Reading a nanobody interface on HisH, one mutation at a time

The starting design is a 113-residue nanobody modelled against one flank of bacterial HisH, a subunit of imidazole glycerol phosphate synthase.

Target sequence: MIGVLDYGIGNIGSILNMLKKVGAQGQTVTTASELKACEKLILPGVGSFDIGMDLLGQSGMREALDEAVASGTPLLGMQMLGRCSEEGRAQGLGYIPFDLKRFTLSEQPALKIPHMGWDSVEMMQPDAPIIKGLEQPARFYFVHSYHAVCNDPADVLMTCDYGYPFVAAVHRSNVWGTQFHPEKSHRFGMCLIHNFAKEC

Starting nanobody: EVQLVESGGGVVQPGGSLRLSCVASRIDFSIRTLAWYRQTPGNQRDWLATIESGLPPQYADSVKGRFTVSRDNAKNTVYLQMNSLRPEDTALYYCRDINVNYWGQGTLVTVSS

In silico complex, binder last:
């Protein structure tokens, strides 16, 4: 059973639909008790870093999420997995030591912020289970103004080029993070979600 | 292939101490996330402690303050120092490499007079 955290934001319905399409069992999770019962967890993406962290704290699930991750429960999430973001002032979950920085595109004035649309990625951990059998070149849907900067290059799963190479996905032990939206990335997102459910 | 071998289990009186060892082979030990669990008959394995690179160790509430996890990268070894042992700490203790979801064979700890 894969729990999709519902703390008042994110596209829960699209994530649950993709889980169903890949033959996985997903449910919404709104309590610490429900969270602890899950085999794997998905932390949906947020529009604002500070609002997302505040709502997760108010949900009453933060401590249970921390314990689940520390005890080896697989987690797929996005920017809140890091330490902090230039977008705001909140402390992130800190499960992977990265910070979020806004794109610096002063030398590329034709490129717009946010980075929006389909784009290809380069695999930095080619043997990682989450990308098993993924068609190359892999393309995902992006919509973001901020990107991860990892303290440890070993935590970088994927890169993408938008004016310069940036971290498009992260991985450390049981924690997986994507900057792109797997639930909006058609067959590529389905493969990644399938692999999270079955291989991670 | 990852291999984990636990040792240091045995019989100890209540209030006593033991140090468990888990020796890892065939891995880059310094970057691995390693954890200790225990299991009593008929129950699920209980998480106790986790240690990983660049982050503080984490502990289950049931053992916080009594158990300490540490690592020696030169010896590819993770330790669990268990103090103030109680009869309810009697269990089979497992080491786990969380990165690849590999479990050791376990070492038995018995706390009894």
């Amino acid at each position: 059973m894969i729990g999709v955290l519902d703390y008042g934001i994110g596209n829960i319905g699209s994530i649950l639909n993709m889980l169903k399409k890949v033959g996985a069992q997903g449910q919404t999770v709104t309590t610490a008790s429900e969270l602890k019962a899950c085999e794997k967890l998905i932390l949906p993406g947020v529009g604002s870093f500070d609002i997302g962290m505040d709502l997760l704290g108010q949900s009453g699930m933060r401590e249970a999420l921390d314990e689940a991750v520390a005890s080896g429960t697989p987690l797929l999430g996005m920017q809140m997995l890091g330490r902090c973001s230039e977008e705001g002032r909140a402390q992130g979950l800190g499960y992977i030591p990265f910070d979020l920085k806004r794109f610096t595109l002063s030398e590329q004035p034709a490129l717009k912020i946010p980075h929006m649309g389909w784009d290809s990625v380069e695999m930095m951990q080619p043997d990682a289970p989450i990308i098993k059998g993924l068609e190359q070149p892999a393309r995902f849907y992006f919509v973001h103004s901020y990107h991860a900067v990892c303290n440890d290059p070993a935590d970088v799963l994927m890169t993408c080029d938008y004016g310069y190479p940036f971290v498009a996905a992260v991985h450390r032990s049981n924690v997986w993070g994507t900057q792109f939206h797997p639930e909006k990335s058609h067959r590529f997102g389905m493969c990644l979600i399938h692999n999270f459910a079955k291989e991670c | 292939e990852v291999q984990l071998v636990e040792s240091g289990g045995g019989v100890v009186q209540p209030g006593g101490s033991l140090r468990l060892s888990c020796v890892a082979s065939r891995i880059d030990f310094s970057i691995r996330t390693l954890a200790w669990y225990r299991q009593t008959p008929g129950n699920q394995r209980d998480w106790l402690a986790t240690i990983e690179s660049g982050l503080p160790p984490q502990y289950a509430d049931s053992v916080k303050g009594r158990f300490t996890v540490s690592r020696d990268n030169a010896k590819n070894t993770v330790y669990l120092q268990m103090n103030s042992l109680r009869p309810e700490d009697t269990a089979l203790y497992y080491c786990r490499d969380i990165n690849v979801n590999y479990w050791g064979q376990g070492t038995l700890v018995t706390v009894s007079s």

Residues are numbered sequentially along each chain, not by an antibody scheme. Every structure and outcome here is a computed prediction, with no experimental confirmation.

The binder's framework residue Trp47 rests on Glu67, Ala70 and Ser71 of a target helix, and its Gln58 also lies against Ala70. Three binder side chains hydrogen-bond to the helix's backbone: Tyr37 and Arg96 at Ser71, and Thr50 at Ala70. The binder's Ser53 makes a backbone hydrogen bond with target Arg172, while its CDR3 residues Ile98 and Asn99 cover the target's Gly72, Ser173 and Asn174.

Each candidate carries one binder mutation and is compared with the reference, the best design so far.

How would you categorise T33M, in CDR1: affinity-enhancing, affinity-reducing or affinity-neutral?

Result: Affinity-reducing, as predicted. Thr33 only grazes target Ser173, and a longer side chain might seem able to fill the gap. With methionine, however, no reliable pose emerges, so the cause is hard to locate.

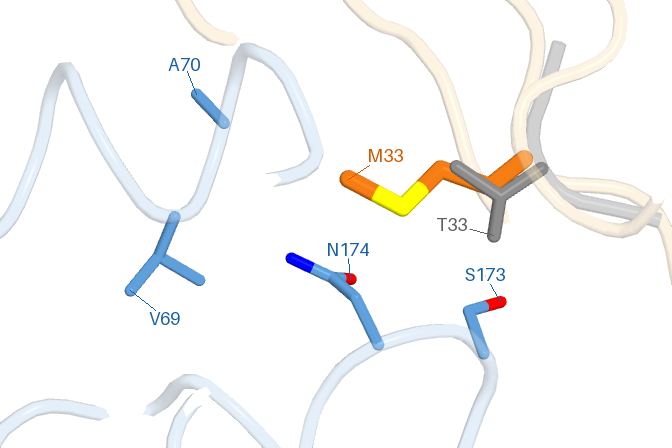
T33M near target Val69, Ala70, Ser173 and Asn174, with the old side chain gray, the new one orange and target residues blue. These views use one predicted model apiece and draw its polar contacts as dashes; only those that persist from model to model count as bonds in the text.

If we swap in T33R, does the binder hold onto the target any differently?

Result: Yes, it is predicted to lose hold. Threonine's light touch on target Ser173 again gives way to an uncertain placement. Methionine is neutral and arginine charged, so their shared length may be the problem. Thr33 stays.

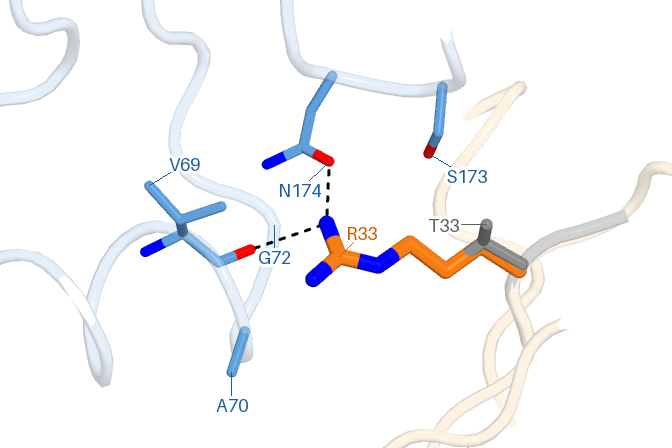
T33R with target Val69, Ala70, Gly72, Ser173 and Asn174.

If Q58E were made in CDR2, would you expect a stronger or weaker binder?

Result: Weaker, in the model. Gln58 lies against target Ala70, whereas the glutamate candidate cannot be docked with confidence. The shape hardly changes, which suggests that a negative charge is unwelcome beside this helix and its acidic residues.

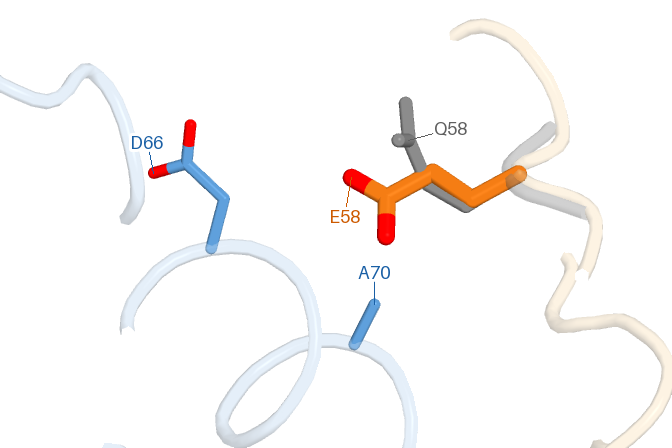
Q58E laid onto the earlier design's pose, with target Asp66 and Ala70.

Does N99T, in CDR3, compromise recognition of the target?

Result: No, predicted recognition improves. Threonine sits against target Ser173 just as asparagine did, and elsewhere the binder's Glu52 gains a salt bridge with target Arg172. The compact, branched side chain may let the loops settle more favorably. This candidate becomes the reference.

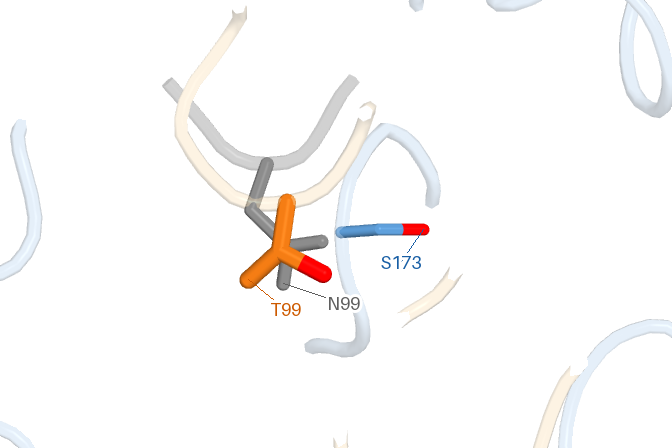
N99T with target Ser173.

What change in predicted affinity follows from T99D?

Result: Predicted affinity falls sharply. Thr99 leans on target Ser173, but aspartate leaves the binder without a dependable pose. A charged group is costly to shield from water, which may count against it here.

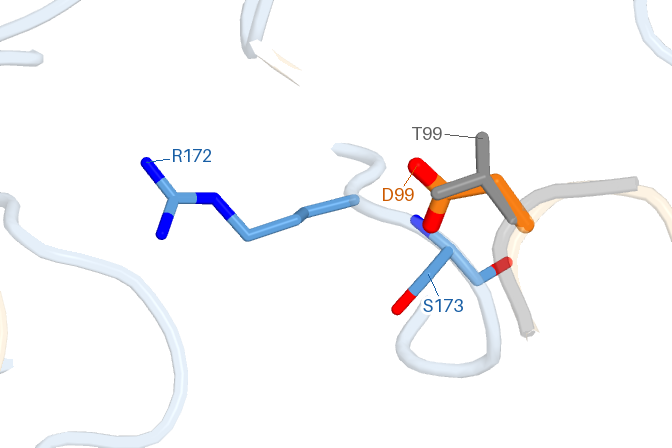
T99D laid onto the earlier design's pose, with target Arg172 and Ser173.

Is S53Q, in CDR2, affinity-enhancing, affinity-reducing or affinity-neutral?

Result: About neutral, by prediction. Both serine and glutamine make the backbone hydrogen bond with target Arg172. The longer neutral side chain finds no new partner, and the reference keeps Ser53.

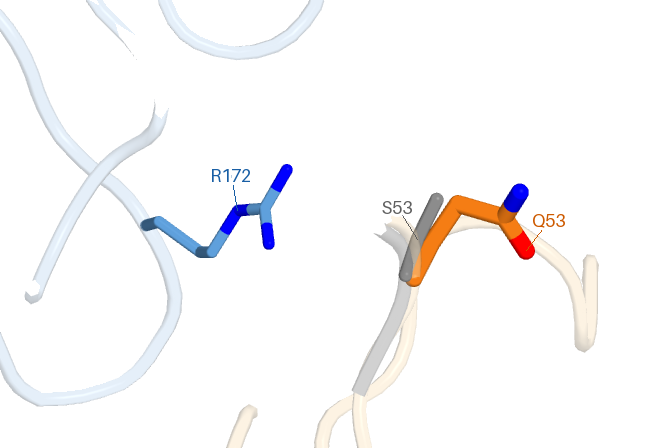
S53Q with target Arg172.

With Q58L swapped in, does the binder's grip change?

Result: Yes, the modelled grip is much weaker. Leucine might seem a natural replacement for a glutamine touching target Ala70, yet no convincing complex forms. Since glutamate also loses, the position seems to prefer a polar but uncharged side chain.

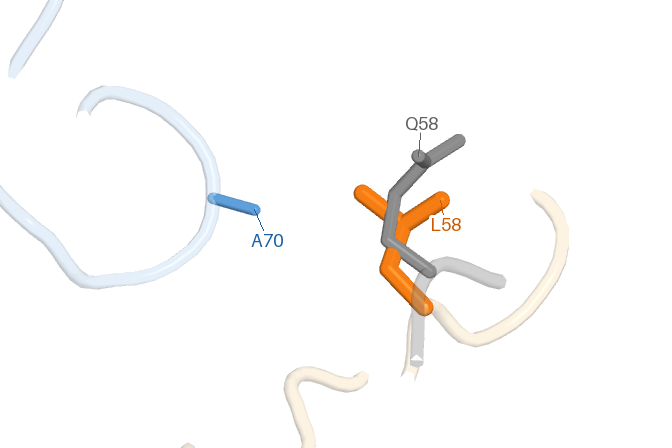
Q58L with target Ala70.

Would S53R give a stronger or weaker binder?

Result: Predicted to be far stronger. Arginine keeps serine's backbone hydrogen bond with target Arg172, lies against that residue, and forms salt bridges with target Asp152 and Asp155. These gains apparently outweigh both the nearby positive charge of Arg172 and the loss of a hydrogen bond from binder Thr33 to target Ser173. Glutamine added length without benefit, so reaching the acidic pair with a positive charge is the likely key. The reference now carries N99T+S53R.

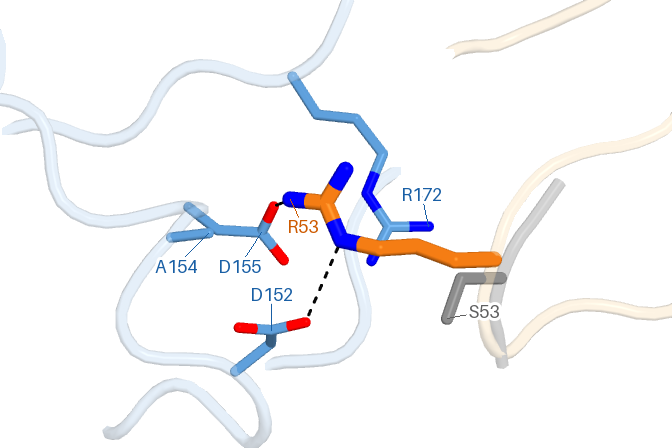
S53R with target Asp152, Ala154, Asp155 and Arg172.

Does T50V, in CDR2, compromise recognition?

Result: Yes, predicted recognition suffers badly. Valine has threonine's shape but a methyl in place of the hydroxyl. It still touches target Ala70 but cannot hydrogen-bond to its backbone, probably leaving a polar group unsatisfied. The binder's Leu55 also loses contact with target Pro97.

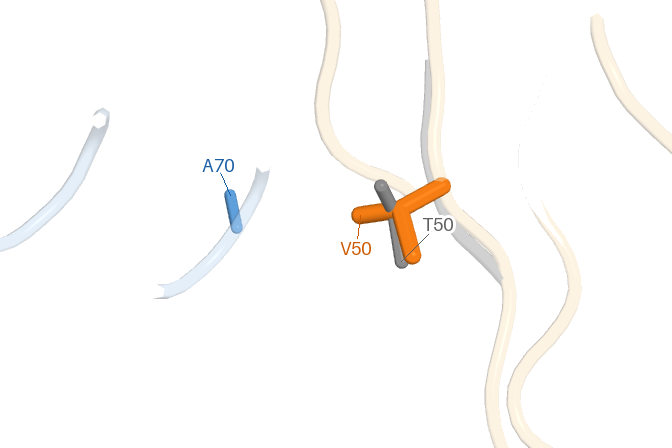
T50V with target Ala70.

How does predicted affinity respond to T99D, now that Arg53 is present?

Result: Predicted affinity falls. This time there is a pose to inspect. In place of threonine's packing on target Ser173, aspartate hydrogen-bonds to that residue's backbone, touches target His171 and makes a backbone hydrogen bond with it. Meanwhile, binder Leu55 comes away from target Pro97. New hydrogen bonds need not repay the cost of placing a charge and losing packing elsewhere.

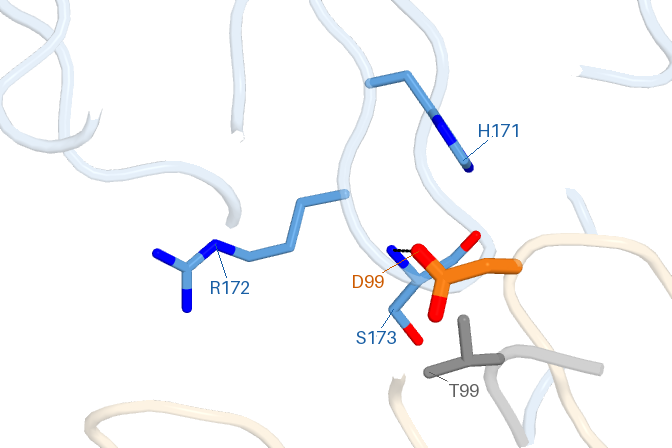
T99D with target His171, Arg172 and Ser173.

Where does T33S belong: affinity-enhancing, affinity-reducing or affinity-neutral?

Result: Affinity-reducing, in the prediction. In the current reference, Thr33 nestles against target Ser173, while serine only brushes Ser173 and Arg172. With two longer residues and one smaller one all losing, threonine appears to be about the right size.

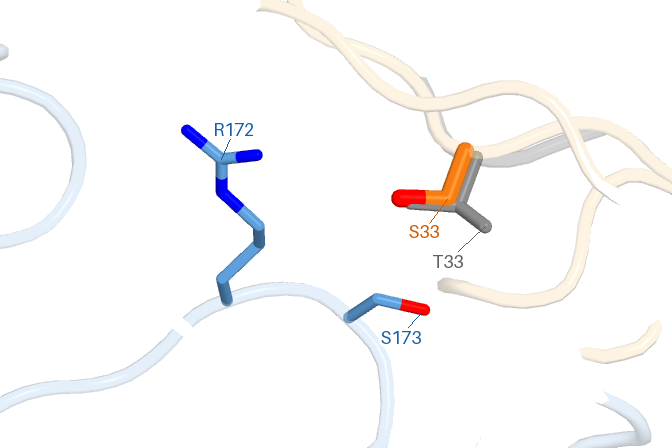
T33S with target Arg172 and Ser173.

If we introduce L55D in CDR2, does the binder hold on any differently?

Result: Yes, its predicted hold is far weaker. Leu55 covers target Pro97, whose ring suits a nonpolar partner. Aspartate gives up that contact and makes only a glancing one with target Arg172, seemingly poor compensation.

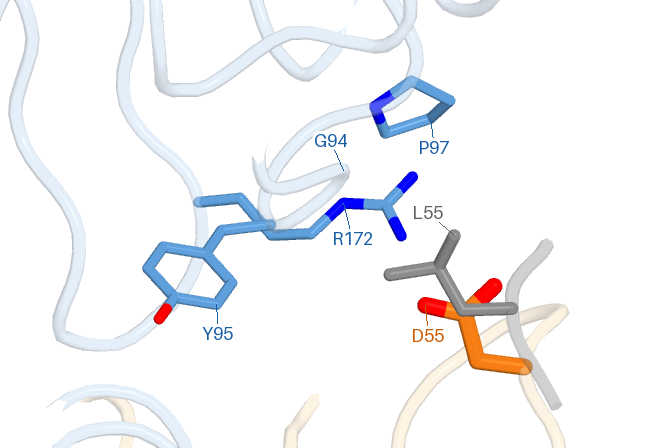
L55D with target Gly94, Tyr95, Pro97 and Arg172.

Would G54D, next door, make a stronger or weaker binder?

Result: Neither; the prediction is comparable to before. Gly54 has no consistent contact with the target. Aspartate gains a salt bridge with target Arg172 but also sits near the negative charge of target Asp152, and the two effects plausibly cancel. Gly54 stays.

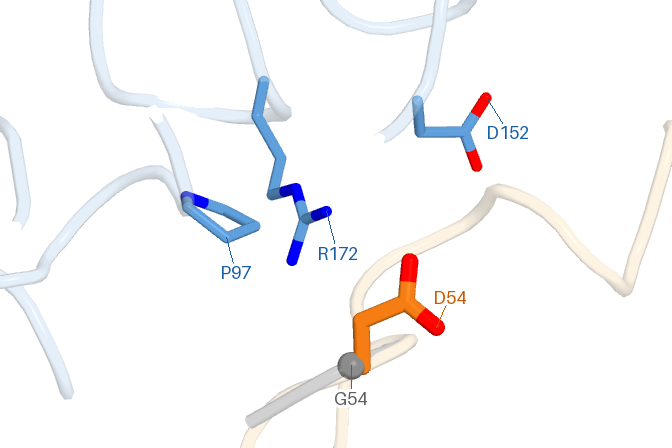
G54D with target Pro97, Asp152 and Arg172.

Does T99V compromise recognition?

Result: Yes, severely, according to the model. Valine keeps threonine's contact with target Ser173 and adds Asn174. However, binder Thr33 loses its packing on Ser173, and binder Arg96 loses its hydrogen bond to the backbone of target Ser71. Threonine's hydroxyl may help keep these neighbors in place.

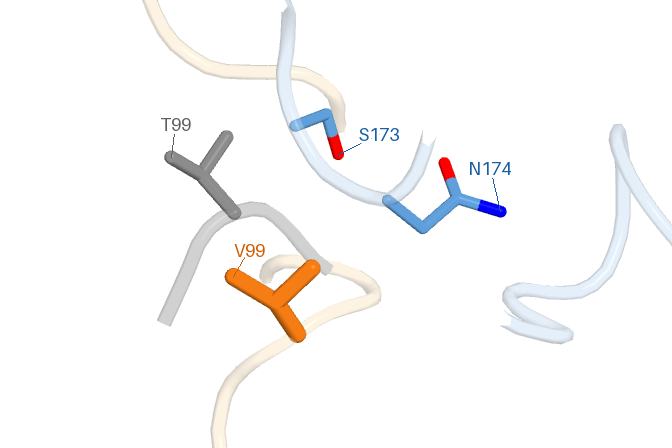
T99V with target Ser173 and Asn174.

What happens to predicted affinity with I98S, in CDR3?

Result: It falls steeply. Ile98 spreads across target Gly72 and Asn174, and with serine the binder has no well-defined placement. Glycine leaves the target's backbone open to close packing, which a small polar residue probably cannot supply.

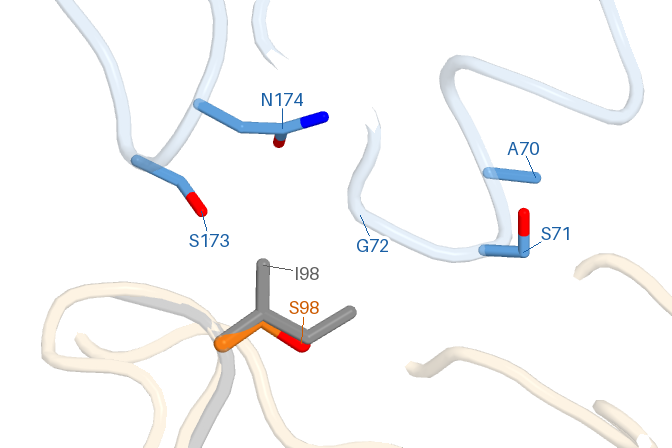
I98S laid onto the earlier design's pose, with target Ala70, Ser71, Gly72, Ser173 and Asn174.

Would you class T50S as affinity-enhancing, affinity-reducing or affinity-neutral?

Result: Affinity-reducing, as computed. Serine preserves the hydrogen bond to the backbone of target Ala70, while binder Thr33 trades its packing on target Ser173 for a hydrogen bond. The loss is milder than with valine, suggesting that the hydroxyl at position 50 matters most and the methyl also helps.

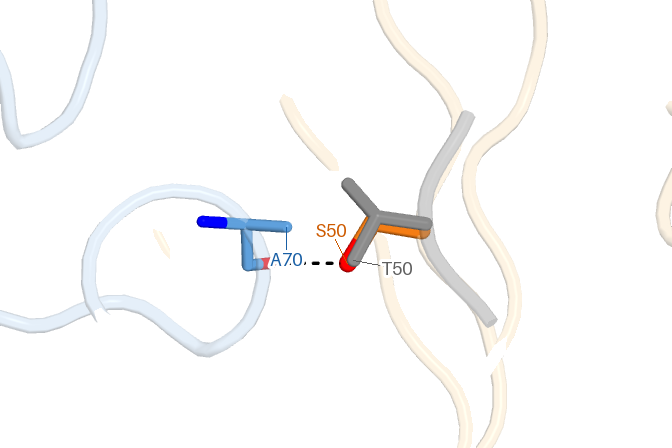
T50S with target Ala70.

If we swap in T99H, does the binder's hold change?

Result: Yes, it is predicted to loosen greatly. Threonine fits against target Ser173, whereas histidine yields no trustworthy pose. Its ring may be too bulky, though there are no reliable contacts to confirm this.

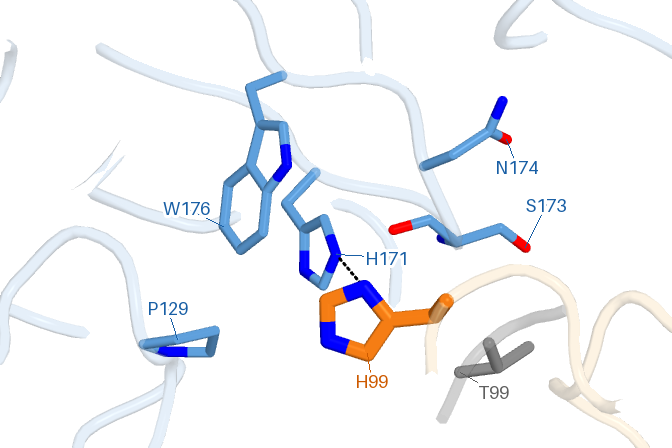
T99H with target Pro129, His171, Ser173, Asn174 and Trp176.

The best design overall is N99T+S53R. It is predicted to bind far better than the start, with moderate confidence in the modelled interface.

Final sequence: EVQLVESGGGVVQPGGSLRLSCVASRIDFSIRTLAWYRQTPGNQRDWLATIERGLPPQYADSVKGRFTVSRDNAKNTVYLQMNSLRPEDTALYYCRDITVNYWGQGTLVTVSS

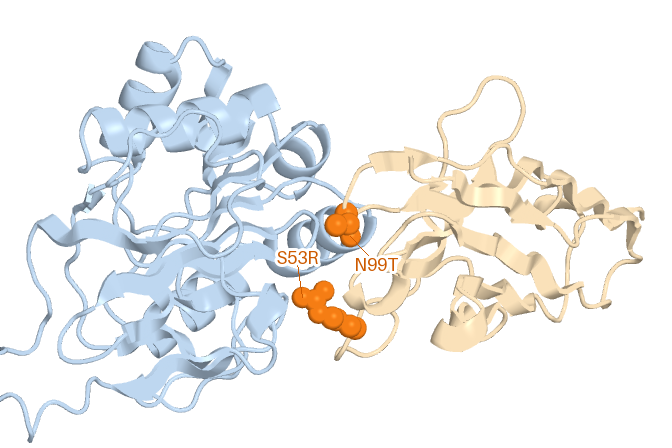
The final complex, with the target pale blue, the binder pale orange and the side chains that differ from the start as orange spheres.

So what does this target want from a binder? The predictions favor a long, positive side chain at binder position 53, where arginine reaches target Asp152 and Asp155. They favor nonpolar packing from Leu55 on target Pro97, and from Ile98 on target Gly72 and Asn174. Threonine does best among the residues tried at binder positions 33 and 99, both against target Ser173, and at position 50, where it bonds to the backbone of target Ala70. Neutral, polar Gln58 suits the helix surface. The binder's Tyr37, Trp47 and Arg96 also engage that helix, though they were never varied.

The predictions argue against long side chains at binder position 33, histidine at 99, and acidic residues at 55, 58 and 99. They also disfavor shrinking 33, 50 or 98 to serine, and putting purely nonpolar side chains at 50, 58 or 99. An added salt bridge or hydrogen bond is not enough in itself: weigh it against the charges nearby and the packing it displaces.